The target is a hemerythrin domain-containing protein from Anaeromyxobacter.

Target sequence: MQTHTGTRSLAEEAVAVLLECHGRLRSFIELADRLAVAGAMGAEEVARAAAGIRQYFAEALPLHAQDEEESVLPRLAGRDRQVDAALVTMHRDHAGHALAVSHVLAVCSELVASPGRREELAPALIAAVATLREHFSHHLVLEEEVIFPALRTLLGDGARADIARELRARRDHSSR

Starting nanobody, numbered sequentially like the target: EVQLVESGGGLVQAGGSLRLSCVASGIIDDESWLAWYRQPPGNERDWVATIHDESISYADSVKGRFTVSRDNAKNTLYLQMNSLEPEDTATYYCWDIMESIWGQGTLVTVSS

Predicted complex (target, then binder):
């Protein structure tokens, strides 16, 4: 448990962690794009990048969606009509995550097994990245501009601290 | 649009138990995001518990005392409330994230 007097309290940590998760999501979309369009890459580098992209979208992204569905959504719901509309959109977007990531997961699994196929699979990976950008661009902005600020304006310090503890607990399972 | 109707509230002594029901007019399944909320007299609505797929979450104030469950065949959500305290006195609502309307709820009064 964090007891040091770092740069932020537990109540402040909830929003920071959610934003950091969005930063990681954007970084892995960029990595997938680089993997698709890079000139020369060695087989070990291809396999390593593909494995990282696969692990993020198969394992880490679902945890972030759980943060929002299980910790954020229940506490914000019913407090503000505009925020509620955004929560409905967020929930619908989350239901689409599995389909949106299915292509990048499939391509990266092939590249882990057969990294020499990168040039052959590049068009499929380019298309998969386009699907990711289309699905996530509005989704992340909606959360960052409407939902995450609402955590500060509609919830007290205790509720935000509870969210942060839940986010931390969700990651402590050694399921990496 | 699914309508959810709560029932099972009433007067109960502290330490007692009560089971609330929430019947849906449409289909409830494992992918439905369903929750219980409560509104104490003169206060804002507070989250109590959520069930979605295999995940169940509870507010800290009710953990270990309240249990949510779902019966898809009956389109019904349940809230089993044990070890009730006067602070649990509230109107209880069930809710689906896709619903646009809160119902009338069911009143639970816990007497000391």

All structures and binding effects described here are predicted by computation, and none is measured.

The first variant combines T50V in CDR2, where the binder's Thr50 grazes target Pro74, with M98F in CDR3, where Met98 rests against target Val88 and Arg92. It is predicted to stick far worse than the starting baseline and has no reliable placement on the target. The rigid ring or the lost hydroxyl could be responsible.

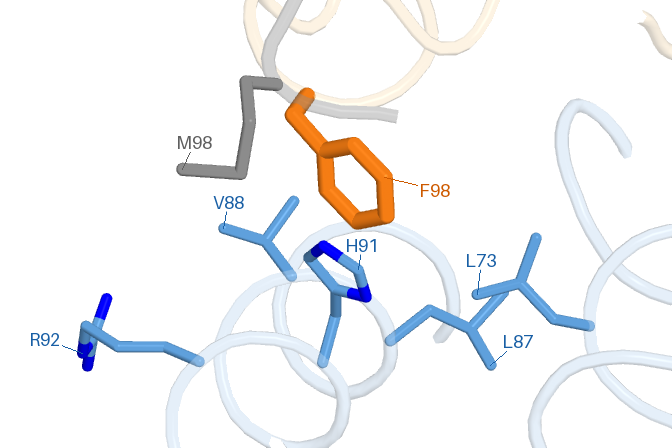
M98F is shown with target Leu73, Leu87, Val88, His91 and Arg92, with the old side chain gray, the new one orange and the target's residues blue. Dashes in these pictures mark polar contacts in a single prediction; a bond that most other predictions lack is treated as absent in the text.

The mutation I97L alters a CDR3 residue lying against the target's helical Leu73, Val88 and His91. Carrying it, the binder forms a stronger predicted interaction and becomes the baseline. Leucine keeps the same partners, and its branch, farther from the backbone, may fit them better. Elsewhere, binder Tyr37 gains packing with target Pro74 and binder Trp95 with target Gly78, although binder Trp33 loses a hydrogen bond to the target's Glu69 backbone and binder Asp60 nears the like-charged target Glu166.

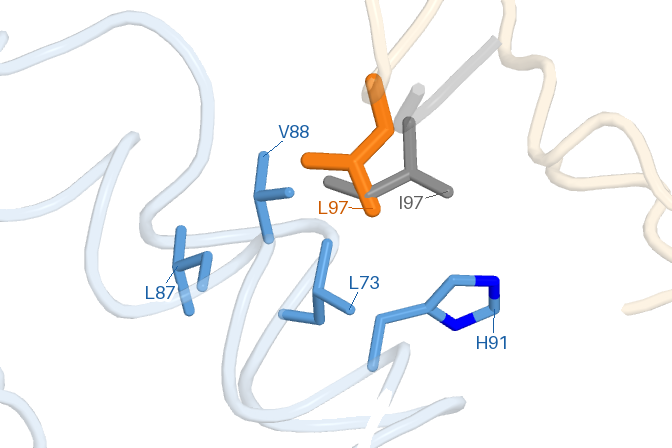
I97L is shown with target Leu73, Leu87, Val88 and His91.

L97M changes that position again, amid target Leu73, Val88 and His91. The sequence containing it is predicted to bind far more loosely, without a dependable binding geometry. Methionine is also hydrophobic, so the site probably selects for shape as well.

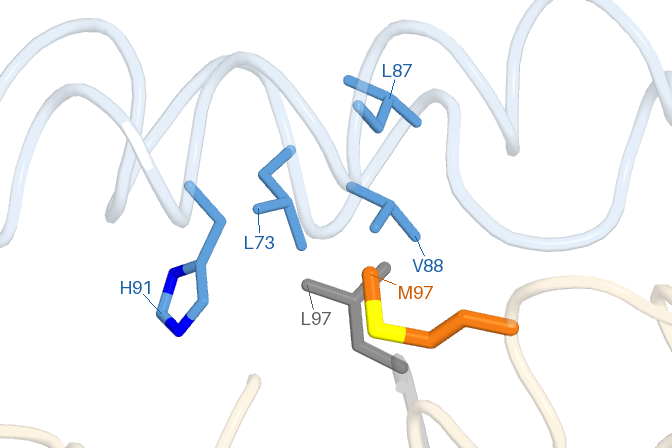
L97M appears beside target Leu73, Leu87, Val88 and His91.

Next, S55L replaces a CDR2 serine hydrogen-bonded to target Glu70, and W95Y a CDR3 tryptophan covering target Ala77, Gly78 and Asp84. Predicted affinity decreases sharply, and the complex is left uncertain. Leucine cannot hydrogen-bond through its side chain and tyrosine offers a smaller ring, so either may contribute.

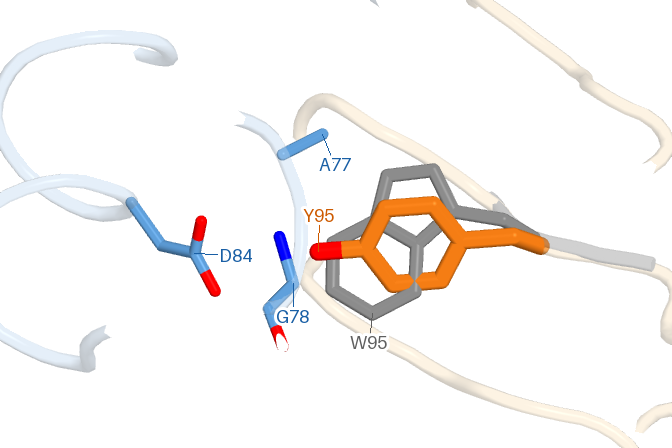
W95Y, laid onto the earlier design's pose, is shown with target Ala77, Gly78 and Asp84.

W95Y is then paired with L97I, changing the residues facing target Ala77, Gly78 and Asp84 and target Leu73, Val88 and His91, respectively. The modelled interaction loses much of its strength against the baseline, and no credible arrangement emerges. This variant differs from the starting design only by Tyr95, which suggests that tryptophan's broad ring matters here.

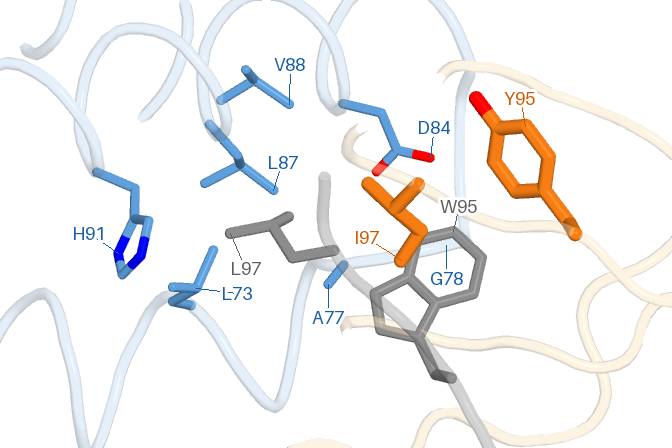
L97I and W95Y appear with target Leu73, Ala77, Gly78, Asp84, Leu87, Val88 and His91.

In CDR2, H52D replaces a histidine that leans on target His91. The binder bearing it is expected to stick worse than the baseline. Aspartate gives up that contact and sits near target Glu69, where charge repulsion probably adds to the cost.

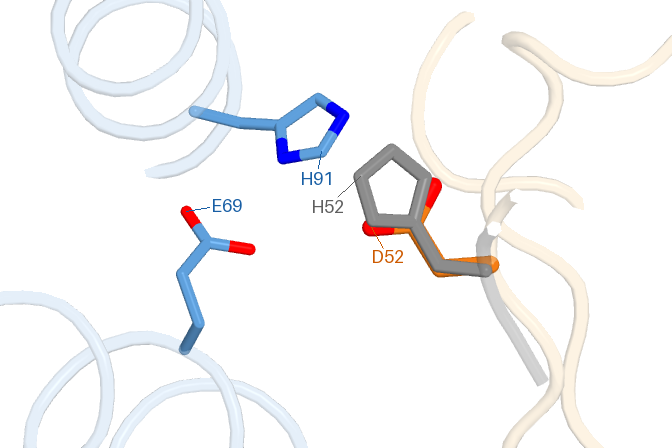
H52D is shown with target Glu69 and His91.

S55V and S57N both face target Glu70, which binder Ser55 hydrogen-bonds and Ser57 only brushes. The predicted interaction roughly matches that of the baseline, which is retained. Both new side chains lie against Glu70, and Asn57 now supplies a hydrogen bond, perhaps compensating for the one lost.

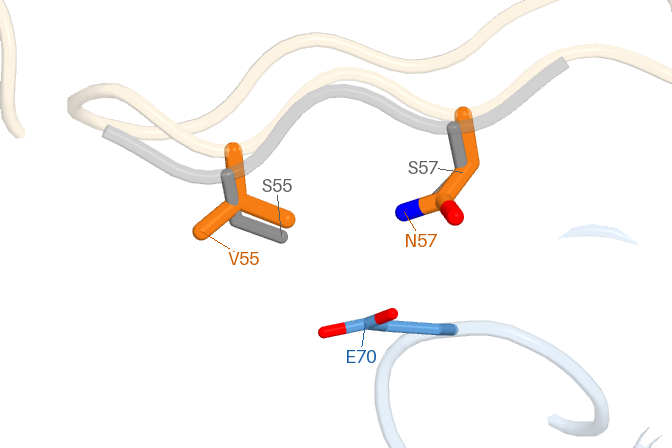
S55V and S57N appear beside target Glu70.

W33T replaces the CDR1 tryptophan that spans target Leu73, Pro74 and His91. This sequence is predicted to bind far more loosely and cannot be placed with confidence. Threonine is presumably too small to cover the surface that the ring buries.

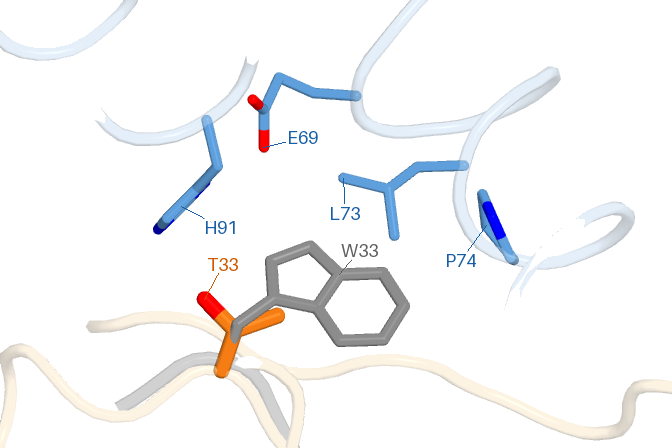
W33T, laid onto the earlier design's pose, is shown with target Glu69, Leu73, Pro74 and His91.

Another variant joins E31D in CDR1, where Glu31 skims target His91, with S100R in CDR3, where Ser100 scarcely reaches target Asp84 and Val88. Computed affinity increases, and both mutations enter the baseline. Asp31 remains marginal, whereas Arg100 settles against Asp84 and Val88. Arginine's reach is a plausible explanation, though neither mutation is tested alone.

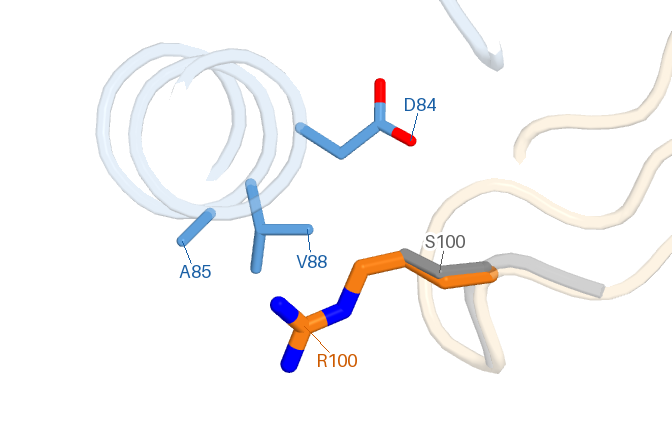
S100R is shown with target Asp84, Ala85 and Val88.

S57I changes the binder serine at the fringe of target Glu70. The variant's predicted interaction loses considerable strength, with no trustworthy orientation. So slight a contact does not explain this, although a nonpolar side chain may be unwelcome beside the carboxylate.

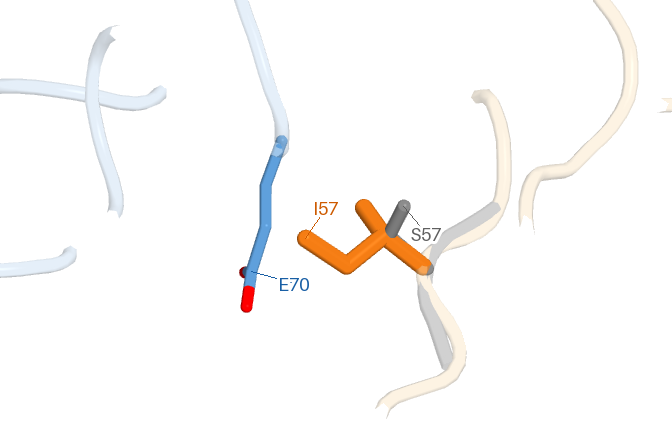
S57I, laid onto the earlier design's pose, appears with target Glu70.

S57G removes that same side chain near target Glu70, while L97A shortens the leucine meeting target Leu73, Val88 and His91. The binder is predicted to stick far worse than the baseline, and its position is unresolved. Alanine would leave the hydrophobic patch underfilled, but the glycine may share responsibility.

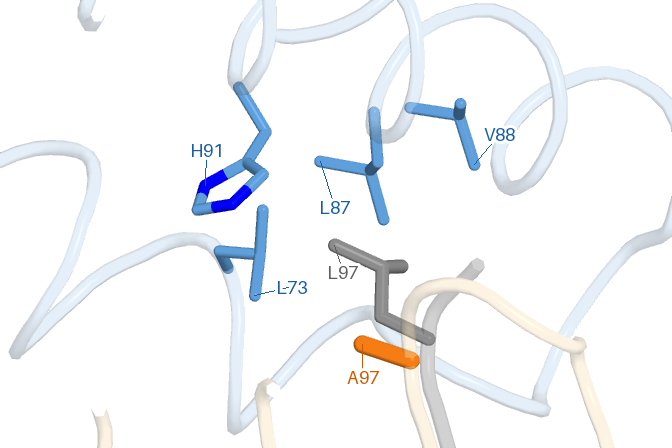
L97A is shown with target Leu73, Leu87, Val88 and His91.

S57Y, again beside target Glu70, comes with M98N, which replaces the methionine on target Val88 and Arg92. The modelled interaction is much weaker than the baseline's and has no dependable geometry. Tyrosine may crowd its site, or the short, polar asparagine may cover Val88 poorly.

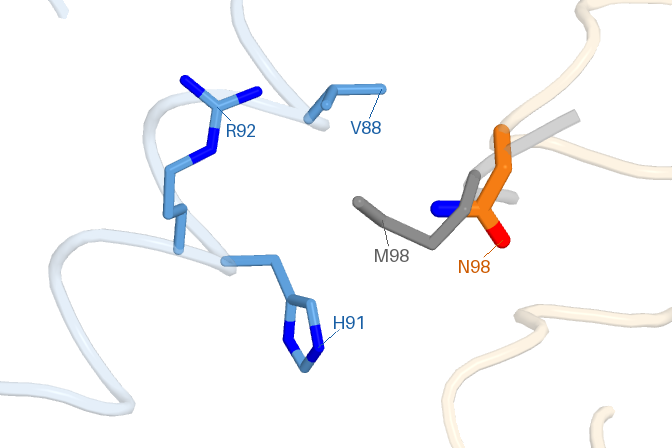
M98N appears with target Val88, His91 and Arg92.

W33Y exchanges the ring lying on target Leu73, Pro74 and His91, and S55R replaces a serine that in this baseline only grazes target Glu70. The sequence is predicted to bind more tightly, and both mutations are carried forward. Tyr33 gives up Pro74 but keeps Leu73 and His91 and restores the hydrogen bond to the Glu69 backbone. Arg55 lies along target Gln66 and Glu70, forming a salt bridge with the latter. Both plausibly suit this acidic stretch of helix, and their contributions cannot be separated.

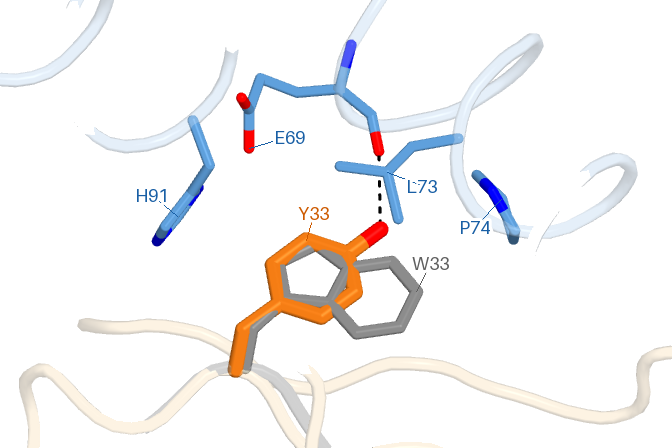
W33Y is shown with target Glu69, Leu73, Pro74 and His91.

L97F puts an aromatic ring in place of the leucine contacting target Leu73, Val88 and His91. Predicted affinity decreases relative to the baseline. Phenylalanine keeps those partners and also reaches target Leu87, so the contacts alone do not explain the loss, and the ring may simply be too bulky.

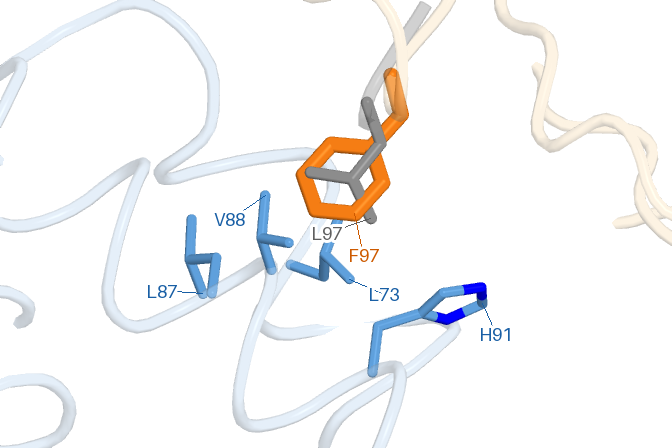
L97F appears with target Leu73, Leu87, Val88 and His91.

Y33E replaces the tyrosine engaging target Leu73, His91 and the Glu69 backbone, and R100K the arginine on target Asp84 and Val88. The computed interaction loses greatly against the baseline and lacks a reliable placement. Glutamate removes the ring and would bring negative charge toward Glu69, making it the likelier cause, though lysine's effect is not isolated.

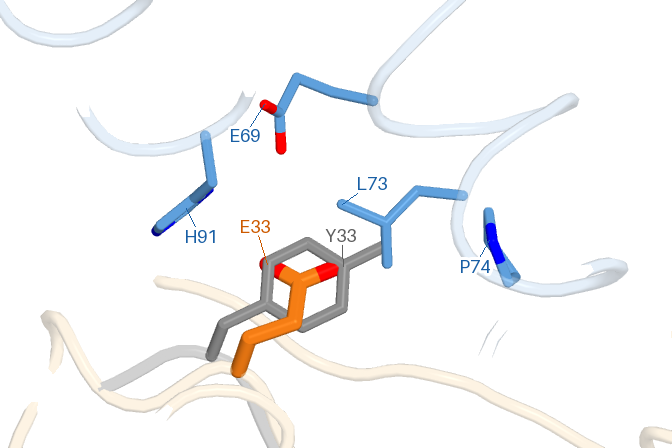
Y33E is shown with target Glu69, Leu73, Pro74 and His91.

D29T changes a CDR1 residue without lasting target contact, and S57T the serine bordering target Glu70. The binder is expected to stick about as well as the baseline, which stays in place. Thr29 makes no consistent contact either, Thr57 still only brushes Glu70, and binder Arg55 slips off target Gln66. Threonine's hydroxyl may explain why it is tolerated at position 57 when isoleucine is not.

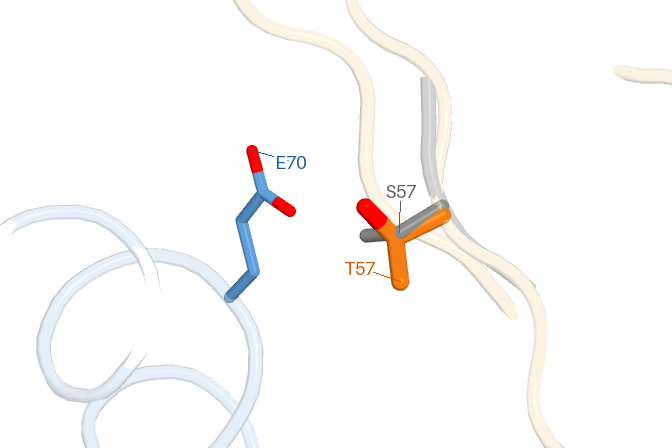
S57T appears beside target Glu70.

T50G removes the CDR2 side chain that lightly meets target Pro74. The predicted interaction is far weaker than the baseline's, with no convincing bound arrangement. That small contact hardly accounts for the result, and threonine may instead support the binder's own structure.

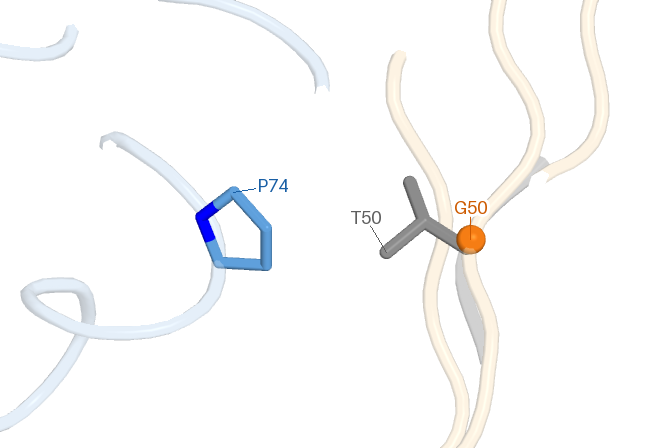
T50G is shown with target Pro74.

The best design overall carries E31D, W33Y, S55R, I97L and S100R. It has a confidently modelled interface and is predicted to bind far better than the starting nanobody.

Final sequence: EVQLVESGGGLVQAGGSLRLSCVASGIIDDDSYLAWYRQPPGNERDWVATIHDERISYADSVKGRFTVSRDNAKNTLYLQMNSLEPEDTATYYCWDLMERIWGQGTLVTVSS

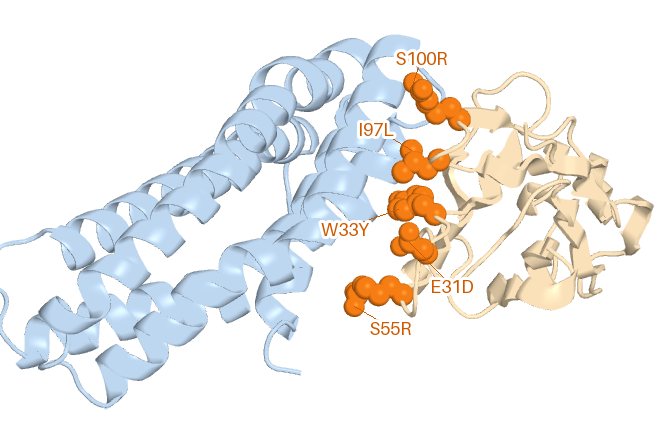
The whole final complex is shown with the target pale blue, the binder pale orange and the side chains that differ from the start as orange spheres.

Against this target, the predictions favor close-fitting hydrophobic cover of Leu73, Val88 and His91. On the binder, this means leucine at position 97, an aromatic ring at 33, and retention of His52 and Met98. Binder Trp95 and framework Trp102 cover the target loop around Gly78, while framework Tyr37 and Trp47 meet target Pro74 and framework Glu44 pairs with target Arg79. At the acidic edges, the favored design places Arg55 by target Glu70 and Arg100 by target Asp84, although each is assessed only alongside another mutation.

The predictions disfavor acidic side chains near target Glu69, smaller residues at binder positions 33 and 95 than their aromatic rings allow, and every tested alternative to Leu97. They also favor keeping Thr50 and a small polar residue at 57, where even faint contact with the target does not make a position free to change.